# Nanobody substitutions against a bacterial MmcQ/YjbR family DNA-binding protein

Target, a bacterial MmcQ/YjbR family DNA-binding protein: MNKKELIDFCLSLGPTFADTPFAKMEKGQPTVVMRHLKNKKSFAYISEREGRVNIAIKQKPEIAIELRDFFADINPAFHMNKTHWNDVLLGGDVADEQVCKMVEQSYDLIKPKR

Starting nanobody, numbered sequentially along the chain: QVQLQESGGGLVQPGGSLRLSCAASGFTFSDYSMSWVRQAPGEGREWVSYIGKSGAFTYYADSVKGRFTIARDNVKNTLYLLMDSLKSDDTAVYYCARRARGTKNGTNLNNYDVWGQGTQVTVSS

Modelled complex:
Amino acid sequence: MNKKELIDFCLSLGPTFADTPFAKMEKGQPTVVMRHLKNKKSFAYISEREGRVNIAIKQKPEIAIELRDFFADINPAFHMNKTHWNDVLLGGDVADEQVCKMVEQSYDLIKPKR
Amino acid sequence: QVQLQESGGGLVQPGGSLRLSCAASGFTFSDYSMSWVRQAPGEGREWVSYIGKSGAFTYYADSVKGRFTIARDNVKNTLYLLMDSLKSDDTAVYYCARRARGTKNGTNLNNYDVWGQGTQVTVSS
């Protein structure tokens, strides 16, 4: 799964949009932030690290810890609250289906209540 | 003494169900994540399913996803594998395995430090 496919998957989850709020400060490929349309809250941050696609996503704290314990390529998020947020590095031990499942979980955790 | 003891195996027809149990003793069961691993005749060991310490995270091999359910009871120190819609390809010895602390990549069998003796599951028409 490449960066474009991952963005398209995030957009497919429901009323969502992508923006690049850090583009002025970043050099090279900008971080893409995936947001719920209604509340504008971010549920995923898509970037590149050393030629690999990275996605930061939110999980319940107990799930976040157990995912890090299981997968070599899941680690506490670098730029986000580490209690809830994991960095997931694609192209390693995390299958694309598992990445999609975790993105859906992040989307659902953050979606507007009304 | 650290031990894992599987039970619940047997002979079942295709489409049938079985529940495997793994009794843990000699260690604090709730401190360890656990897996089921199977070995078919003449094959290497194949990782089947994983469960985190609290049971919050579970993970399955593609070959069993949707048919098998891993569970744990940290009060009874018991790991379970609920197997539904069994196929002949599921015929194997099933092992309960404890993951070594401080390891990553939970499908890597080298990261498991305690193994049970295994229980035979045979799916035959």
């Amino acid at each position: 799964m490449n960066k474009k496919e991952l963005i398209d998957f995030c957009l497919s989850l429901g009323p969502t949009f992508a923006d690049t709020p850090f583009a002025k400060m970043e050099k090279g490929q900008p971080t893409v932030v995936m947001r719920h349309l209604k509340n504008k809250k971010s549920f995923a941050y898509i970037s590149e690290r050393e030629g690999r696609v990275n996605i930061a996503i939110k999980q319940k704290p107990e799930i976040a810890i157990e995912l890090r314990d299981f997968f070599a390529d899941i680690n506490p998020a670098f730029h986000m609250n580490k209690t809830h947020w994991n960095d997931v590095l694609l192209g390693g031990d995390v299958a694309d289906e598992q990445v999609c499942k975790m993105v859906e979980q992040s989307y659902d955790l953050i979606k507007p209540k009304r | 003494q650290v031990q894992l003891q599987e039970s619940g195996g047997g002979l079942v027809q295709p489409g049938g169900s079985l529940r495997l149990s793994c009794a843990a003793s000699g260690f604090t069961f709730s401190d360890y994540s656990m897996s089921w691993v199977r070995q078919a005749p003449g094959e290497g060991r194949e990782w089947v399913s994983y469960i985190g310490k609290s049971g919050a995270f579970t993970y399955y091999a593609d070959s069993v996803k949707g048919r098998f359910t891993i569970a744990r009871d940290n009060v009874k120190n018991t790991l379970y594998l609920l197997m539904d819609s069994l196929k002949s390809d599921d015929t194997a010895v099933y092992y309960c395995a404890r993951r070594a602390r401080g390891t990553k990549n939970g499908t890597n069998l080298n990261n498991y430090d305690v193994w049970g003796q295994g229980t035979q599951v045979t799916v035959s028409s």

All structures and binding outcomes here were predicted, not measured.

## N to G at position 105

With N to G at position 105, the binder was predicted to grip the target about the same. In CDR3, N105 had made a backbone-to-backbone hydrogen bond with target F70, whereas glycine only grazed target D69, F70 and A72. The asparagine side chain apparently contributed little. The starting design remained the running best.

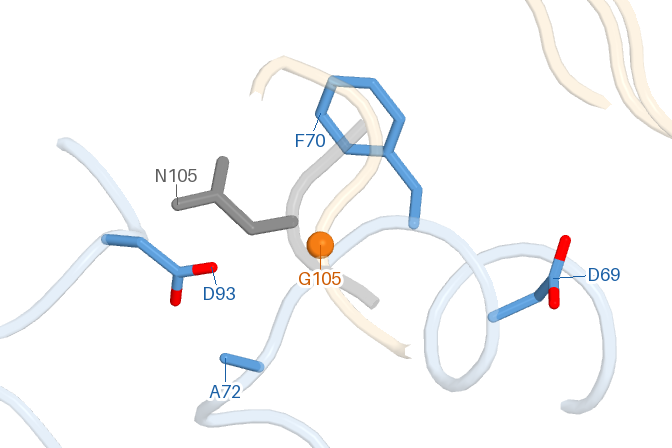
N to G at position 105, with the old side chain gray, the new residue orange and target D69, F70 and A72 blue. Dashes in these pictures mark polar contacts in a single prediction; only those that persist from model to model count as bonds in the text.

## F to H at position 57, R to Y at 99, T to V at 107

Applied together to the running best, these substitutions disfavored predicted binding and were dropped. In CDR2, F57 had lain against target E66, L67, F70 and F71. Histidine reached only I63 and E66 and lost a backbone hydrogen bond to E66. In CDR3, Y99 and V107 preserved the contacts with target D69 and F70. That cast suspicion on position 57, without isolating it.

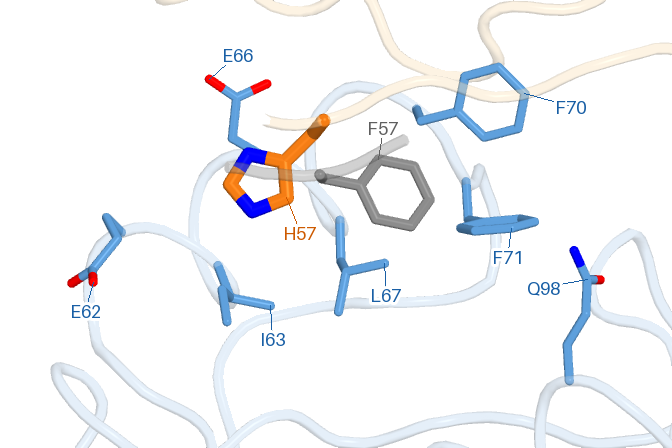
F to H at position 57, beside target I63, E66, L67, F70 and F71.

## F to K at position 57

Relative to the running best, F to K at position 57 sharply lowered predicted affinity. No reliable pose emerged, and the variant was discarded. A flexible, charged lysine was probably a poor match for the hydrophobic patch of target L67, F70 and F71 that the ring had covered.

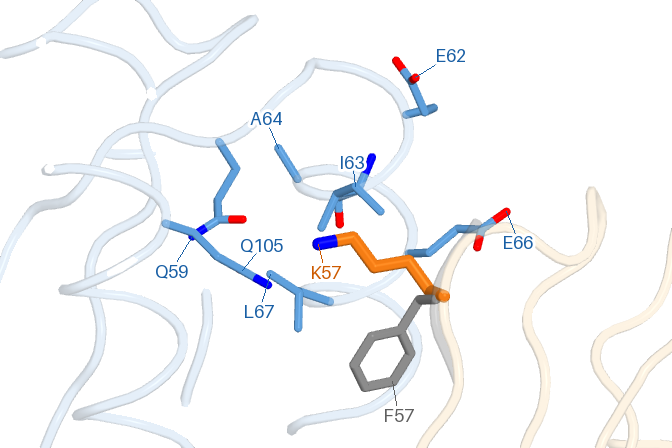
F to K at position 57, laid onto the earlier design's pose near target I63, E66 and L67.

## Y to V at positions 50 and 59, K to Y at 104

This variant was predicted to be strongly affinity-lowering and was dropped. Both CDR2 tyrosines had rested on target F70, with Y59 also reaching target F71 and Q98. In CDR3, K104 had hydrogen-bonded to target N75 and the backbone of R68, F71 and I74. The variant could not be placed with confidence, and losing either ring or the lysine's amine could have been responsible.

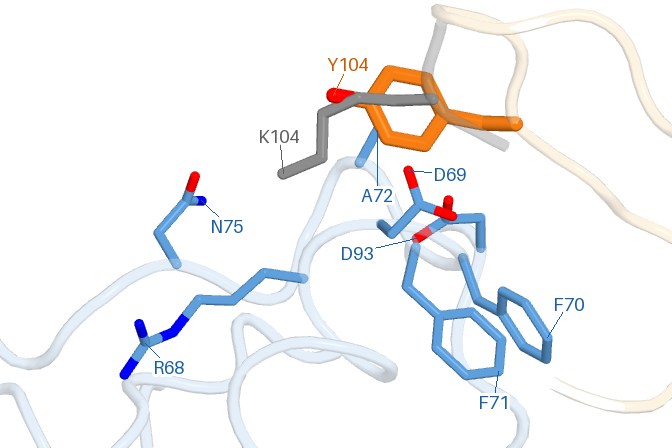
K to Y at position 104, beside target R68, F71, A72 and N75.

## Y to M at position 50

Y to M at position 50 was a large predicted regression from the running best and was not kept. Tyrosine had packed against target F70, while methionine gave no dependable pose. Hydrophobicity alone seemed unable to replace a flat, rigid ring.

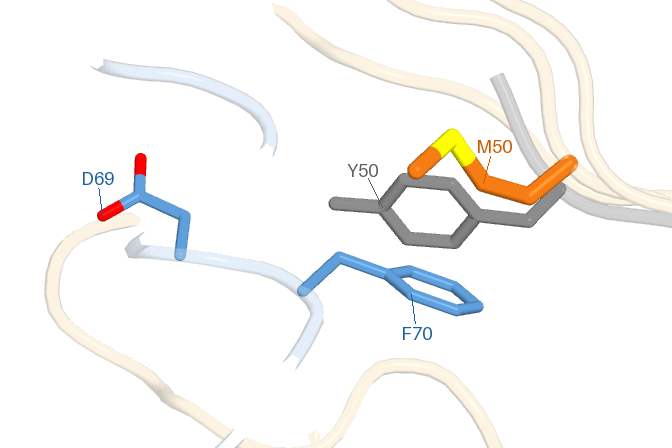
Y to M at position 50, beside target D69 and F70.

## S to R at position 54

With S to R at position 54, the binder was predicted to grip the target better, and it became the running best. This CDR2 residue kept its backbone hydrogen bond to target E66 but gave up the side-chain one. Binder A56 gained packing against E66, and binder K104 lost its bond to target N75. Arginine formed no salt bridge despite the acidic surroundings, so the contacts did not clearly explain the gain.

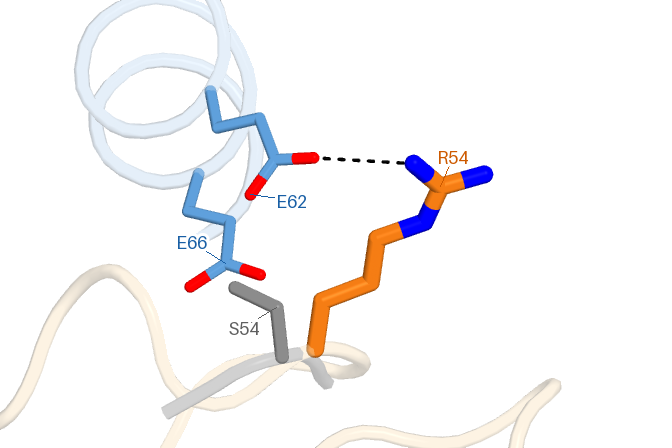
S to R at position 54, beside target E62 and E66.

## S to K at position 30, R to K at 99, N to R at 105

Applied to the running best, these substitutions favored predicted binding, and all three were carried forward. Position 30 in CDR1 had no persistent target contact before or after. K99 retained the hydrogen bond to the backbone of target D69. R105 kept the backbone bond with target F70 and added packing against A72, while binder K104 gained contact with target F71. The extra packing may have helped, but no single substitution could be credited.

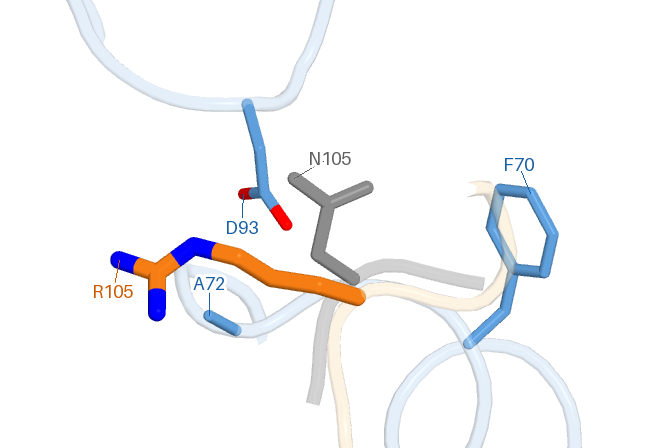
N to R at position 105, beside target F70, A72 and D93.

## K to A at position 53

K to A at position 53 raised predicted affinity, giving a new running best. Alanine gave up a salt bridge with target D69 but kept the backbone bond to target E66. Binder S33 and Y50 now hydrogen-bonded to D69, and the backbone of binder G55 to E66. Removing the long lysine may have let CDR2 settle and opened D69 to other partners.

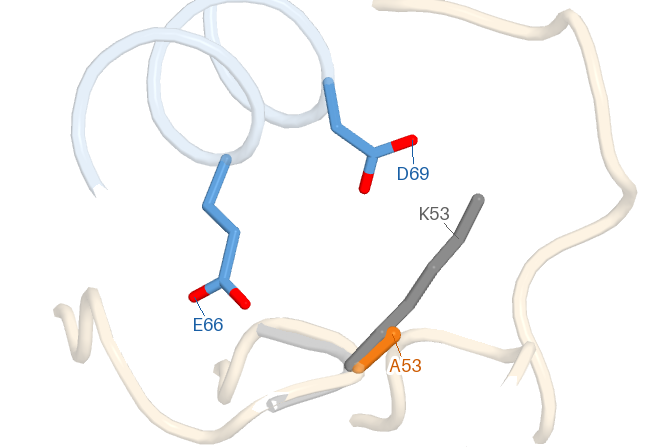
K to A at position 53, beside target E66 and D69.

## A to N at position 53

The variant with A to N at position 53 was predicted to be affinity-preserving, and alanine stayed. Asparagine made the same backbone hydrogen bond to target E66, suggesting that either short side chain let the main chain do the work.

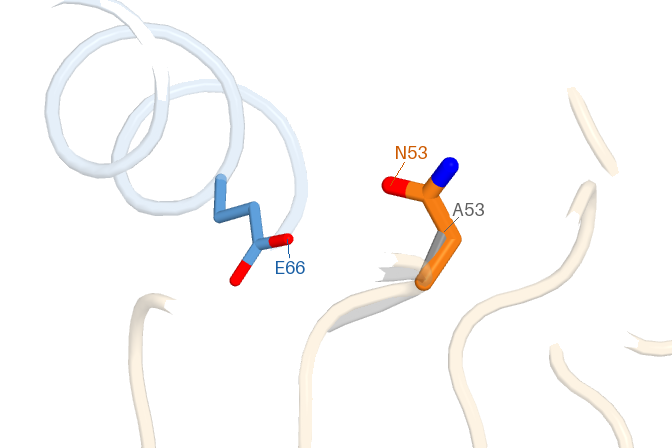
A to N at position 53, beside target E66.

## G to A at position 52

G to A at position 52 was a large predicted regression, so glycine was retained. It had only brushed target E66, whereas alanine pressed against it. Binder A53 and G55 lost their backbone bonds to E66 and binder A56 left target E62, although binder F57 gained contact with target I63. One added methyl group apparently crowded the glutamate's seat in CDR2.

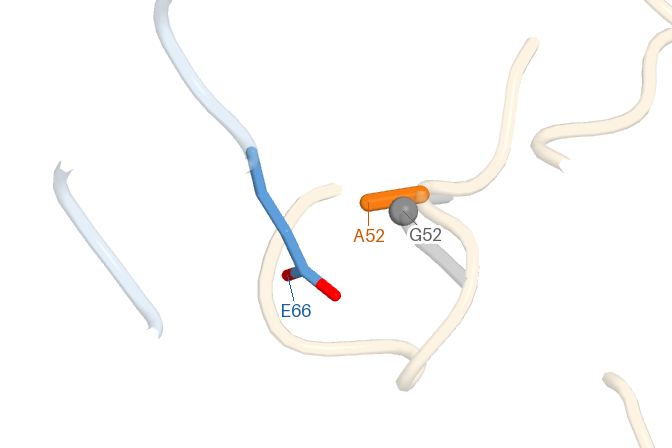
G to A at position 52, beside target E66.

## N to D at position 108

With N to D at position 108, the binder's predicted grip stayed about the same. Neither residue made lasting target contact from this part of CDR3, which probably explained why the added charge mattered little. The substitution was not kept.

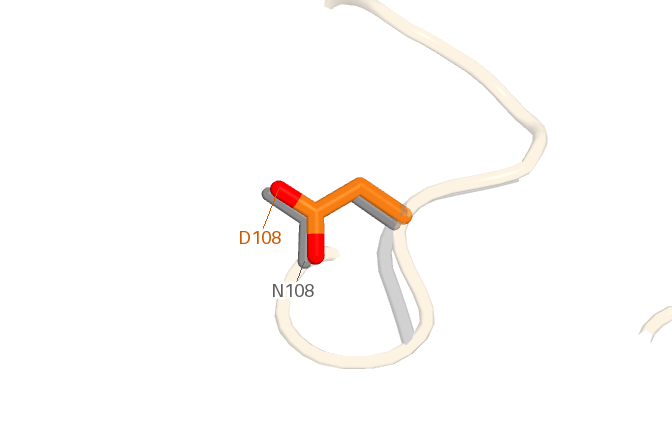
N to D at position 108, with no target residue near enough to draw.

## T to V at position 107

Applied alone to the running best, T to V at position 107 was predicted to be binding-neutral, and threonine stayed. These similarly shaped residues both leaned on target F70, so the hydroxyl seemed dispensable. This also made valine a less likely cause of the earlier loss involving positions 57 and 99.

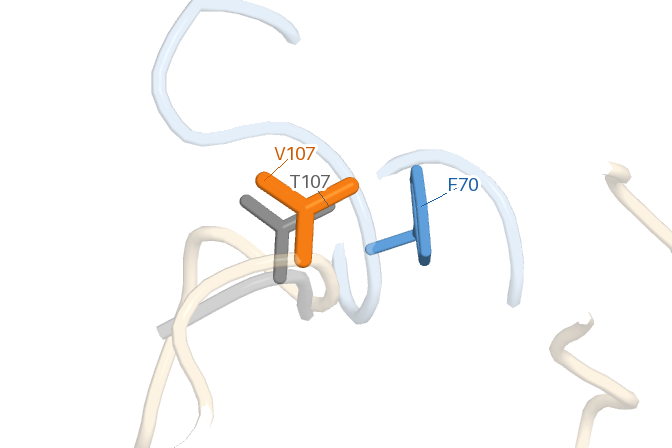
T to V at position 107, beside target F70.

## Y to N at position 50

Relative to the running best, Y to N at position 50 lowered predicted affinity and was dropped. Asparagine still touched target F70 but lacked tyrosine's hydrogen bond to target D69. Binder G55 also lost its bond to target E66, and binder K99 its packing against D69. Tyrosine's ring and reach again seemed important. The contacts did not explain why asparagine cost less than methionine, which had been tried in a different background.

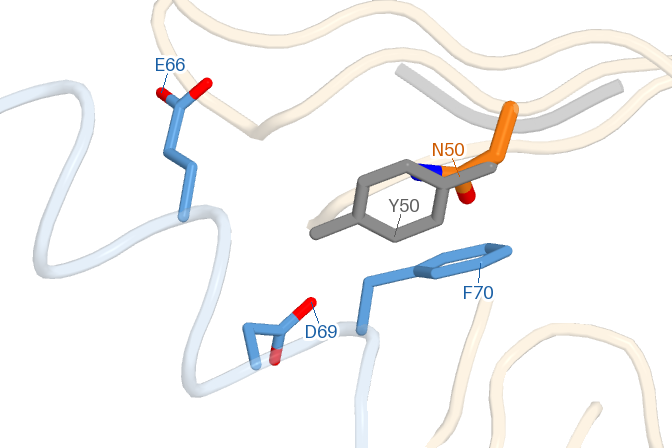
Y to N at position 50, beside target E66, D69 and F70.

## G to D at position 52

The variant with G to D at position 52 was predicted to be strongly affinity-lowering. It yielded no trustworthy pose and was discarded. Like alanine, aspartate probably lacked room beside target E66, and its negative charge may have added repulsion.

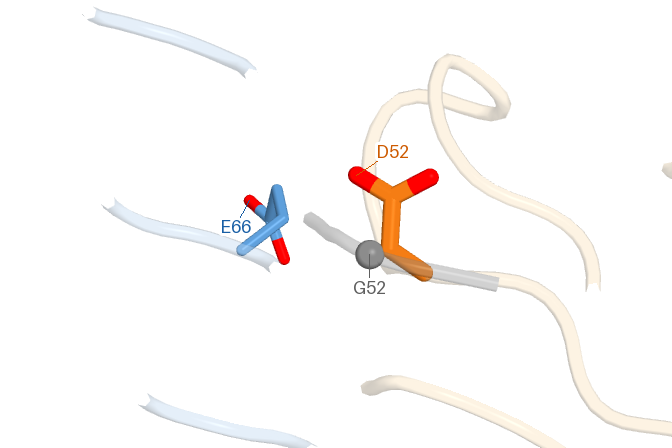
G to D at position 52, beside target E66.

## G to S at position 55

G to S at position 55 brought essentially no predicted change from the running best, and glycine stayed. Serine lost the backbone bond to target E66 and only skimmed that residue, while binder A56 gained packing against it, perhaps in compensation.

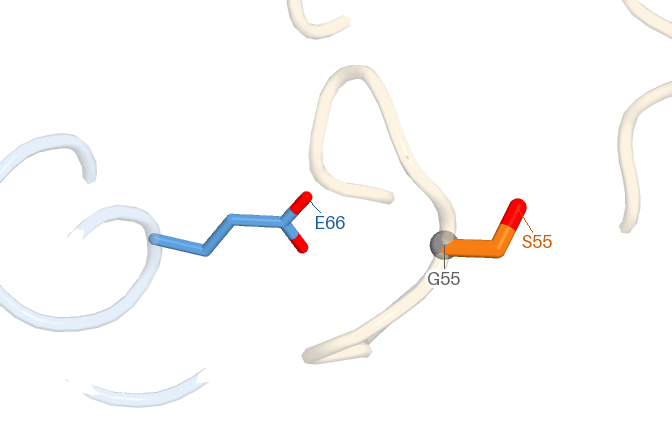
G to S at position 55, beside target E66.

## R to L at position 54

With R to L at position 54, the binder was predicted to hold the target about as well, and arginine stayed. Leucine kept the backbone bond to target E66 and packed against target E62. Its similar showing argued against positive charge being necessary for the earlier gain over serine.

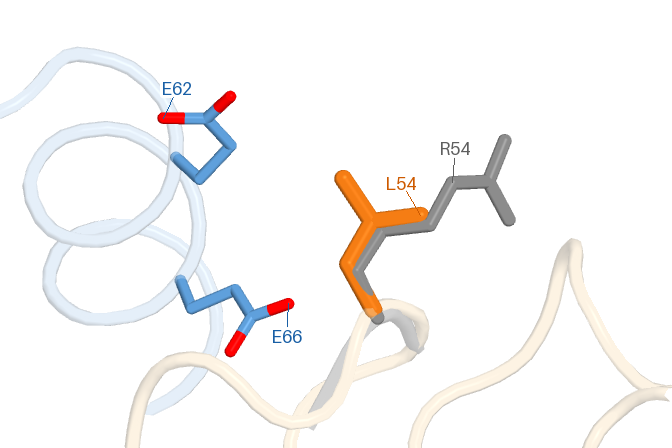
R to L at position 54, beside target E62 and E66.

## Y to D at position 59

Applied to the running best, Y to D at position 59 disfavored predicted binding and was dropped. Tyrosine had covered target F70 and F71, but aspartate reached only F70, and binder F57 lost its packing against target E66. A short, charged side chain probably suited this aromatic surface poorly.

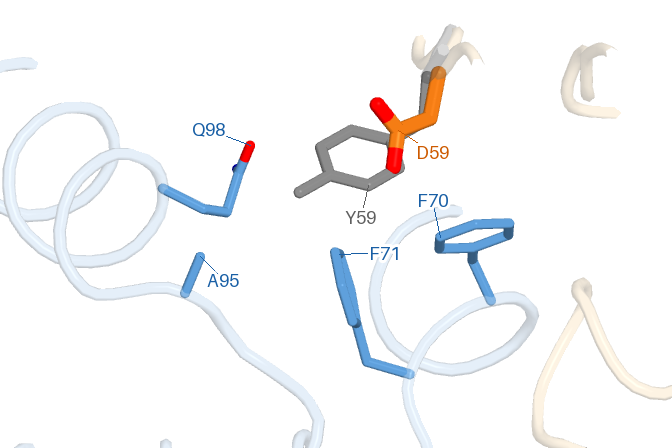
Y to D at position 59, beside target F70, F71, A95 and Q98.

## The overall best design

The best design carried S to K at position 30, K to A at 53, S to R at 54, R to K at 99 and N to R at 105. Its interface was confidently modelled, and its predicted binding was far better than the starting nanobody's.

Final sequence: QVQLQESGGGLVQPGGSLRLSCAASGFTFKDYSMSWVRQAPGEGREWVSYIGARGAFTYYADSVKGRFTIARDNVKNTLYLLMDSLKSDDTAVYYCARKARGTKRGTNLNNYDVWGQGTQVTVSS

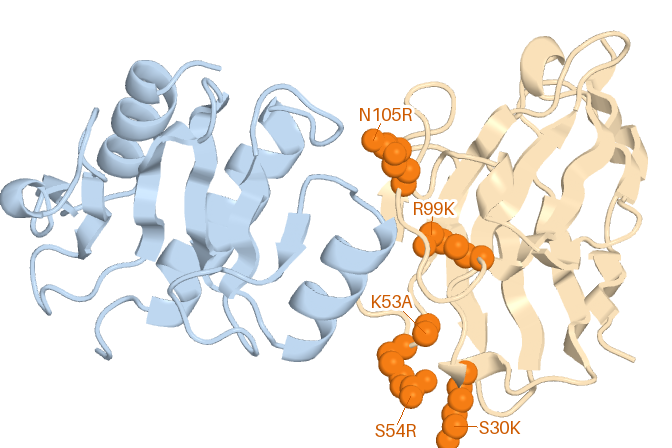
The final complex, with the target pale blue, the binder pale orange and side chains that differ from the start as orange spheres.

## What the predictions favored

The predictions favored aromatic cover for the target's hydrophobic patch of L67, F70 and F71, supplied by binder Y50, F57 and Y59 alongside the untested framework residue W47. They also favored a CDR2 backbone that cradled target E66, with glycine at binder position 52, alanine or asparagine at 53, and arginine or leucine at 54.

In the best model, target D69 took hydrogen bonds from binder S33 and Y50 and a salt bridge from binder K99. Binder K104 bonded to the target backbone, binder R105 and G106 made backbone bonds with target F70, and binder K65 paired with target E97, though none of these contacts was shown to be essential alone. Binder positions 55, 105, 107 and 108 tolerated the single substitutions tried.

The predictions argued against adding a side chain at binder position 52, keeping lysine at 53, or trading the rings at 50, 57 and 59 for smaller, flexible or charged side chains.